# Nanobody mutations against a death-on-curing family toxin

The target is a type II toxin-antitoxin system death-on-curing family toxin from unclassified Carboxydocella, possibly a single domain of it.

Target sequence: MKVLNIEQLLFLHFSIIEATGGSHGLRDLGLLKAAVARPWAGFGEVEFYPEIYDKAAVLTHSIINNHPFIDGNKRTGIAVGVLTLKINNINFKVDQEEMVRFVMQIAQGQVDWPQIAKWFRRHSCISRS

Starting nanobody, numbered sequentially along the chain: EVQLQASGGGFVQPGGSLRLSCAASGATGDIVITGWFRQAPGKEREFVSAILIDVGTYHYYADSVKGRFTISRDNSKNTVYLQMNSLRAEDTATYYCAWSKSPTRDSRYAYWGQGTQVTVSS

Modelled complex:
């Protein structure tokens, strides 16, 4: 299974700011590195986030709440999660109003990663070629 | 080098409680994962619980122990604890503490302690 790396995430963030506005820039490289590492967290034979929906969820959660960028953390956080599902042949779809509400709840600390993983799974289907 | 000392095991009746401790010494800076595994005779080692300390503090439990076990950490003493309540016969095992300086499964940064025996029987 594939998860976006730090270079891909930086490019995604740059592209989002270019397309939708806001300020470019990385606020804290350490917070970005922590977010990128979290999907792979584990010890010994145990991954703490074994499913792709879990990995996408914690990546989204960490970008939004670690706040590694000057601007666009919410937009980038949801985008990196959805794109991570997409590169693993999973199509996620919700209406825009629901997406905005859910992302705001994540940012306000009202939604944790298991709820995000469940939400991703509920609104996803595996791609057919 | 990091050395880990697990303690607090013993004999207990079903429904009882024990508190395990794992003290670390040596070069203990930059530890990001602390946790517990267990192994019954003739079985493979299995995950029990862990704390990931990163931007936040995240707790993980095996399904078999959720609601009964609580992991905690005392930074001032380089010590992690496992409070085990409502113990059952199937919790009988040697309990090993484990620490890592890597947030991922990189064994080069992993440290394992000696085990402490927990026996739950009537």

Every structure here is computed, and every verdict on binding comes from a predicted interface score, not a measurement.

## CDR3 and CDR2 at the target's loop and helix

Problem: In CDR3, the binder's R105 lies against target G42, F43 and E47, forming a salt bridge with E47. Can R105→K do the same job?

Solution: The variant scores below the starting design. Lysine touches target E45 and E47, but without the salt bridge. Binder A50 gains contact with F43, while binder A110 and W112 lose it, and binder R45 loses its salt bridge to E45. Positive charge alone seems insufficient, perhaps because lysine lacks arginine's reach and broad guanidinium tip.

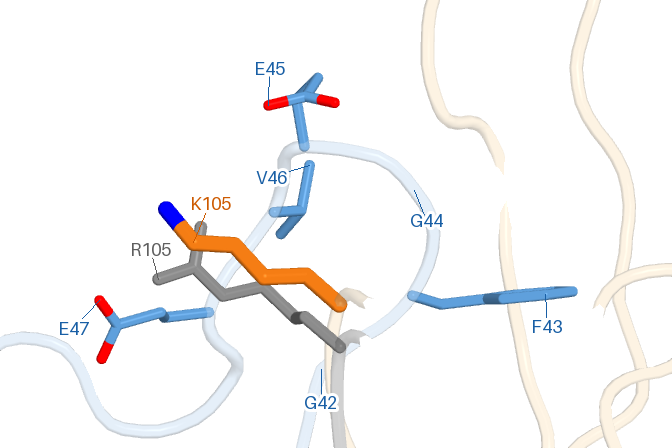
R105→K near target G42 through E47, with the old side chain gray, the new one orange and target residues blue. The close-ups each come from a single predicted structure, whose polar contacts are dashed; the text goes by what most predictions agree on, which may be fewer bonds.

Problem: The binder's Y58, in CDR2, rests against R38 on a target helix. What does Y58→L do?

Solution: The predicted effect is negative. Leucine only grazes target R38 and Y49. Binder A50 also loses target F48, and binder A110 and W112 lose F43. A branched hydrocarbon is probably a poorer partner for arginine than a flat ring with a polar group.

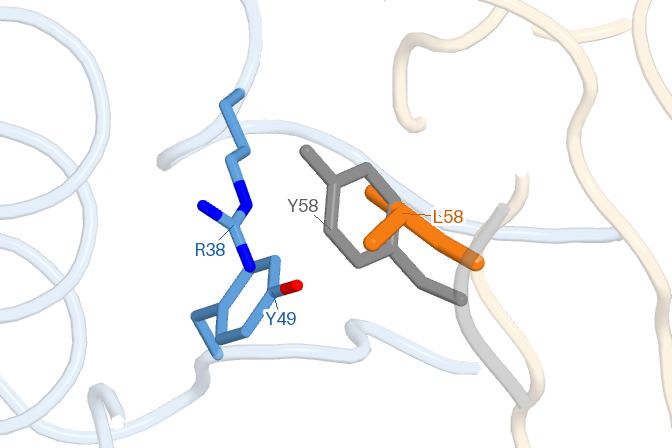
Y58→L beside target R38 and Y49.

Problem: Binder R105 spans target G42, F43 and E47. How does an aromatic ring fare there, with R105→Y?

Solution: It is inferior by the score. Tyrosine meets target W40, G42 and E47, but misses F43 and cannot form a salt bridge, which likely explains the drop. The bridge from binder R45 to target E45 goes too, as do the F43 contacts of binder A110 and W112.

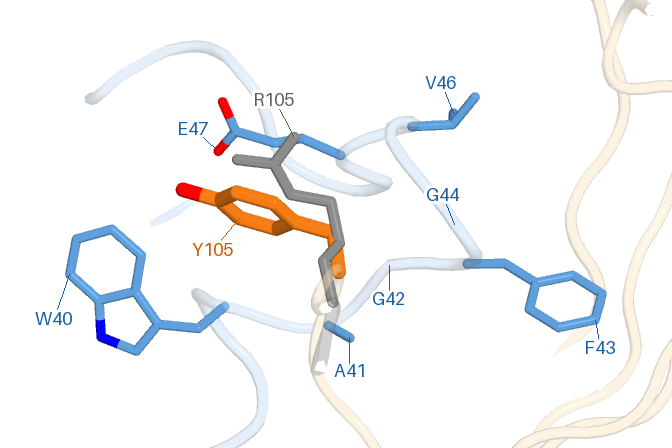
R105→Y among target W40, G42, F43 and E47.

Problem: The binder's T104, in CDR3, sits against W40 in the target's loop. What follows from T104→W?

Solution: This design scores below the current lead, still the starting sequence. Tryptophan touches target A37 instead of W40. Binder R105 and A110 lose F43, and binder R45 loses its salt bridge. The large ring may fit poorly in threonine's place and disturb its neighbours.

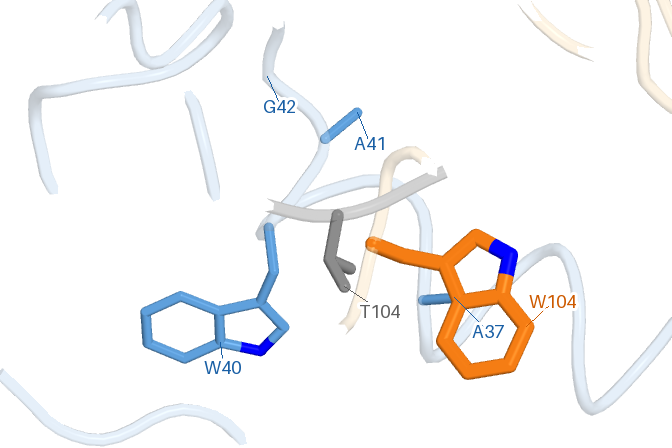
T104→W near target A37 and W40.

## CDR2 beside target R38

Problem: Binder Y58 leans on target R38. How does Y58→H compare?

Solution: The predicted effect is positive, and this variant becomes the current lead, carrying H58 forward. Histidine stays against R38 and adds a hydrogen bond to it. Its compact ring plausibly puts a nitrogen acceptor where arginine can reach it, whereas leucine has no acceptor and tyrosine's lies farther out.

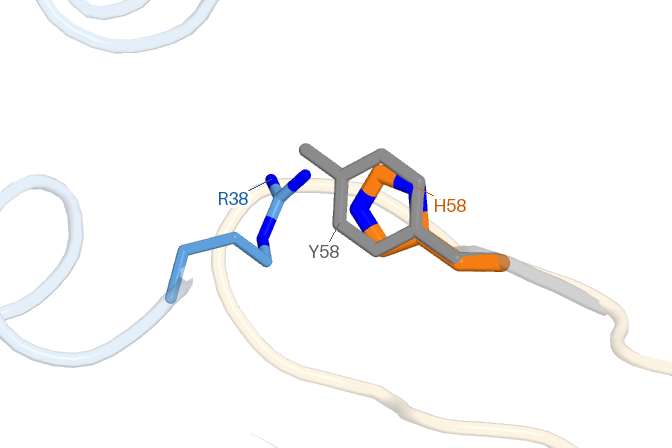
Y58→H beside target R38.

## CDR3 around target F43

Problem: The binder's S100, in CDR3, is one of several residues surrounding target F43. What happens with S100→N?

Solution: The variant is inferior to the current lead by the score. Asparagine still touches F43, and binder F47 now does too, but binder A110 and W112 no longer do. The larger polar side chain may rearrange a snug pocket around the ring.

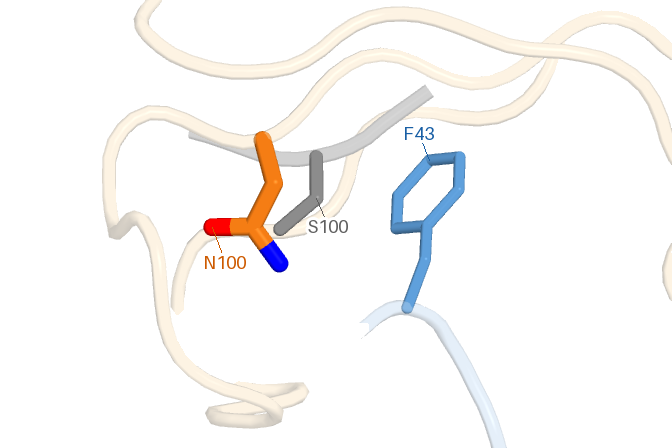
S100→N beside target F43.

Problem: Binder Y111, at the end of CDR3, only brushes target F43. Does Y111→L matter?

Solution: It does, and the predicted effect is negative. Leucine makes no lasting contact with the target, and the flanking binder residues A110 and W112 both lose F43. Tyrosine may help indirectly, by holding this stretch in position.

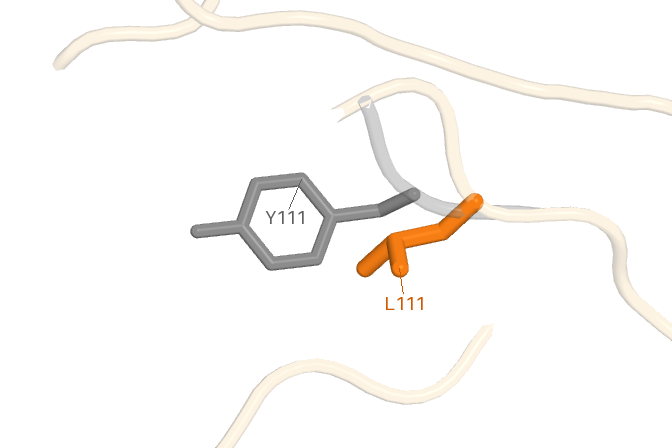
Y111→L, with no target residue close enough to be drawn.

Problem: Binder R105 still contacts target G42 and F43 and pairs with E47. What does R105→K do with H58 in place?

Solution: It scores below the current lead. Lysine again touches target E45 and E47 without a salt bridge. Binder F37 gains target G44, while binder A110 and W112 lose F43. The repeat suggests that arginine's shape matters along with its charge.

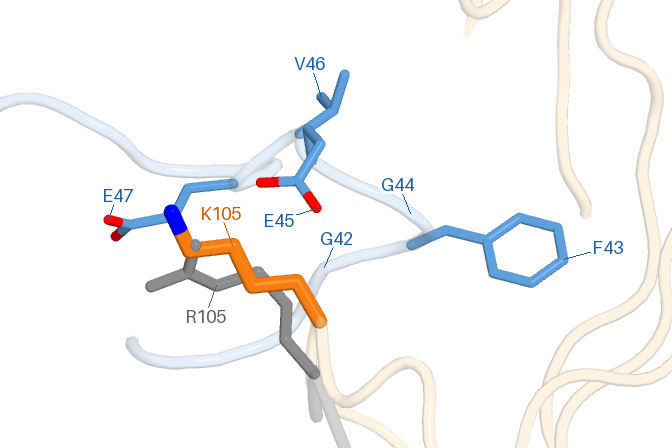
R105→K near target G42 through E47.

## Contacts with target F48 and E47

Problem: The binder's A50, in CDR2, lies against F48 in the target's loop. What comes of setting one ring beside another with A50→Y?

Solution: The design scores far below the current lead. The prediction finds no reliable placement for the binder, so no new contacts can be described. One possibility is that alanine's small size leaves room for F48, and tyrosine takes that room away.

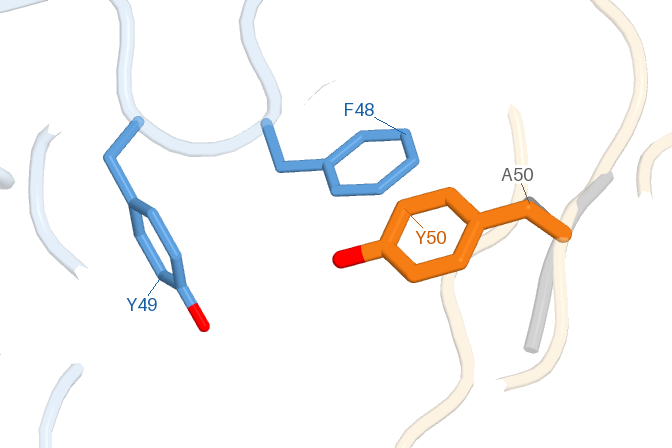
A50→Y near target F48 and Y49, with the variant laid onto the earlier design's pose.

Problem: Binder R105 offers target G42 and F43 a long side chain, and E47 a charge. How does the long, neutral replacement R105→M fare?

Solution: The predicted effect is strongly negative. Methionine lies along target G42, E45, V46 and E47, but the salt bridge and the F43 contact are gone. Binder A110 and W112 lose F43 as well. Nonpolar contact apparently cannot replace charge pairing in this acidic stretch.

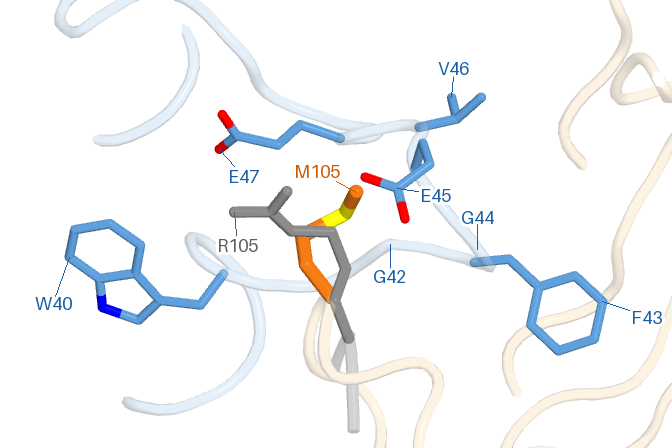
R105→M near target W40 and G42 through E47.

Problem: What if binder R105, with its contacts to target G42, F43 and E47, gives way to a shorter, branched side chain through R105→L?

Solution: By the score, this variant is far inferior. Leucine reaches only G42. Binder F47 gains target F43, but binder W112 loses it, binder A50 loses F48, and binder H58 stops resting against R38. With neither reach nor charge at this position, the wider interface seems to shift.

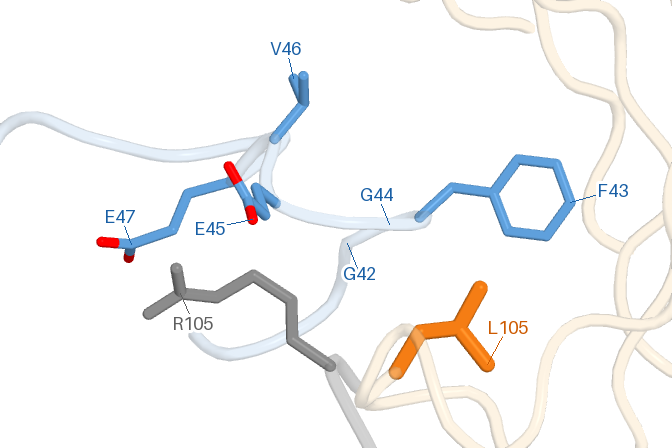
R105→L near target G42 through E47.

## CDR3 along the target's loop

Problem: The binder's W99, in CDR3, makes only glancing contact with target F43. What is the effect of W99→V?

Solution: The variant scores above the current lead and replaces it, so V99 is carried forward with H58. Valine also just skims F43, and binder W112 loses its contact with that ring. The contacts do not explain the gain, though a smaller side chain favoring an extended backbone might help CDR3 settle. Losing the W112 contact is evidently not always costly.

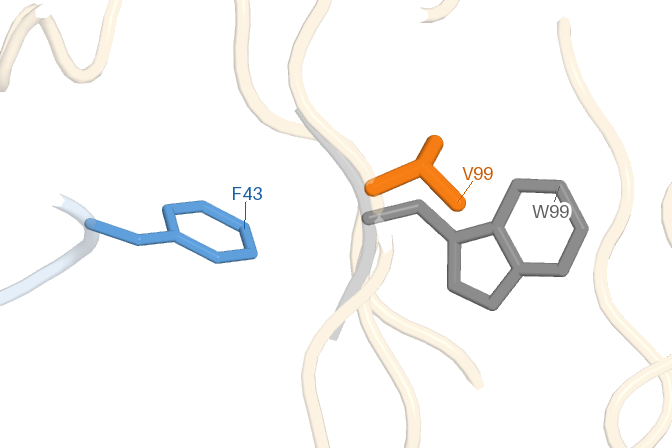
W99→V near target F43.

Problem: Binder P103, in CDR3, makes a hydrogen bond with target G42, backbone to backbone. Does the side chain matter, as in P103→G?

Solution: The predicted effect is negative and large. Glycine keeps the hydrogen bond, yet binder I33 loses target F48 and binder H58 no longer rests against R38. Proline restricts the backbone while glycine frees it, so the likely cost is a less well-defined loop.

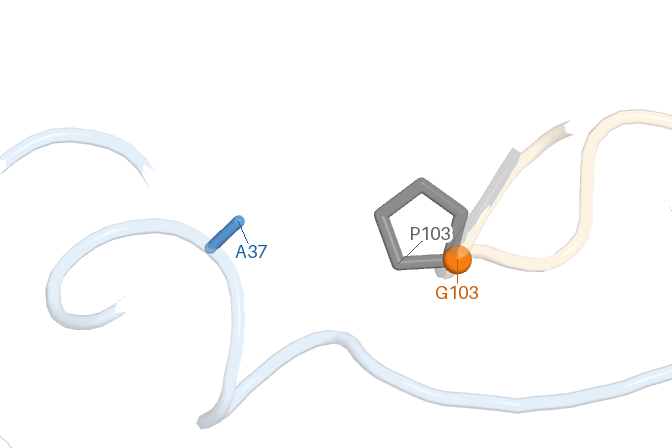
P103→G near target A37.

Problem: Binder T104 touches target W40. What happens when T104→V exchanges its hydroxyl for a methyl group?

Solution: The score is essentially unchanged, and the current lead keeps T104. Valine stays against W40, although binder R105 loses its close packing with target E47. The two residues have nearly the same shape, so size probably matters more here than the hydroxyl.

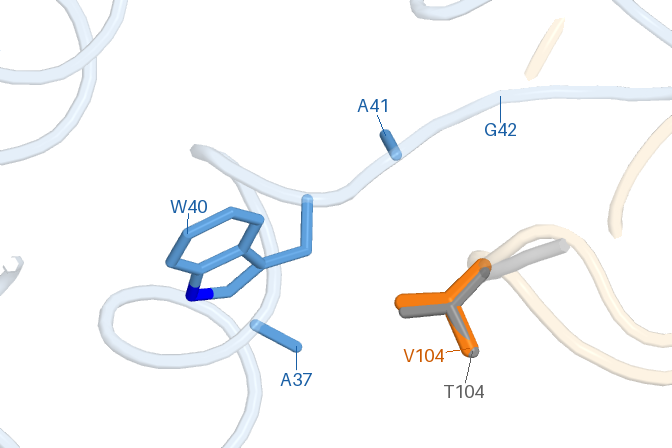
T104→V near target A37 and W40.

Problem: In the current lead, binder R105 touches target G42, F43, V46 and E47 and forms its salt bridge with E47. Can the polar, uncharged R105→Q stand in?

Solution: It scores far below the current lead. Glutamine touches G42, V46 and E47 and hydrogen-bonds to the backbone of target G44, E45 and V46. However, it has neither the salt bridge nor the F43 contact, and binder I33 loses F48. The new hydrogen bonds apparently cannot make up for what arginine supplies.

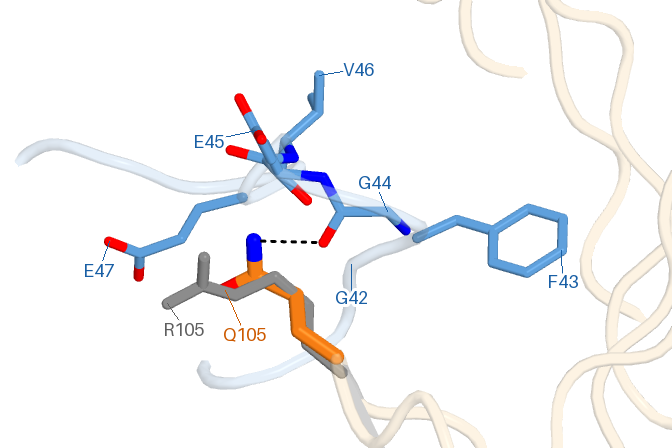
R105→Q near target G42 through E47.

Problem: Binder T104 lies beside the ring of target W40. How does T104→F compare?

Solution: It is inferior by the score. Phenylalanine keeps W40 and also reaches target A37, so lost contacts do not explain the result. Together with the tryptophan and valine variants, it suggests that this position suits a compact side chain better than a bulky ring.

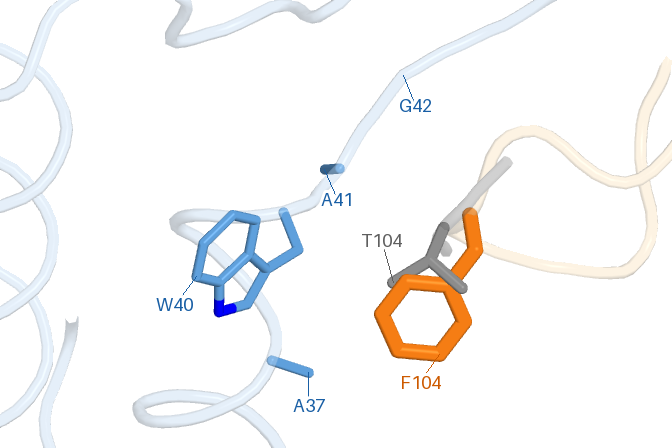
T104→F near target A37 and W40.

## The whole interface

The best design combines Y58→H and W99→V. It scores far above the starting nanobody, and its interface is predicted with confidence.

Final sequence: EVQLQASGGGFVQPGGSLRLSCAASGATGDIVITGWFRQAPGKEREFVSAILIDVGTHHYYADSVKGRFTISRDNSKNTVYLQMNSLRAEDTATYYCAVSKSPTRDSRYAYWGQGTQVTVSS

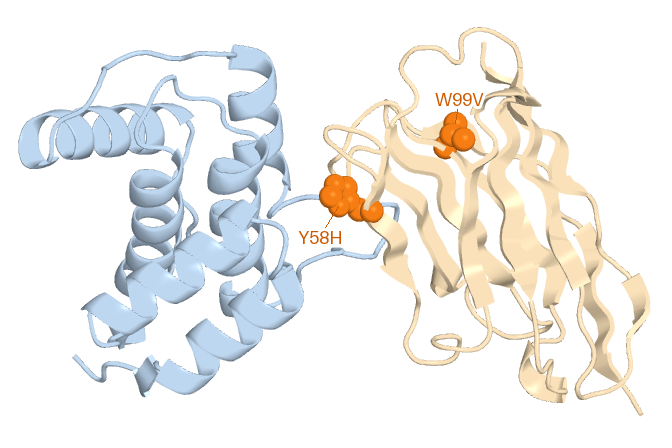
The whole final complex, with the target pale blue, the binder pale orange and the side chains that differ from the start as orange spheres.

The predictions favor a binder that wraps the target's loop from W40 to Y49. Target F43 is surrounded by binder I33, F37, A98, S100, R105 and A110, while target F48 meets binder I33, F47, A50 and Y60. Binder Y60 also hydrogen-bonds to target Y49. Small side chains are favored at binder positions 50 and 100, probably to leave room for the target's rings.

Near target E47, the predictions favor arginine at binder position 105. Every replacement tried loses both the salt bridge and that residue's contact with F43. On the helical side, target R38 is best served by binder H58, which both rests against it and hydrogen-bonds to it. In the final model, binder D54 also forms a salt bridge with R38, and binder V55 touches target L31 and N66, though neither binder position is varied here.

Elsewhere in the binder's CDR3, the predictions favor valine over tryptophan at 99, a rigid proline at 103, a compact threonine or valine at 104, and tyrosine over leucine at 111. They weigh against bulky rings at 50 and 104, leucine at 58, asparagine at 100, glycine at 103 and, most consistently, giving up R105.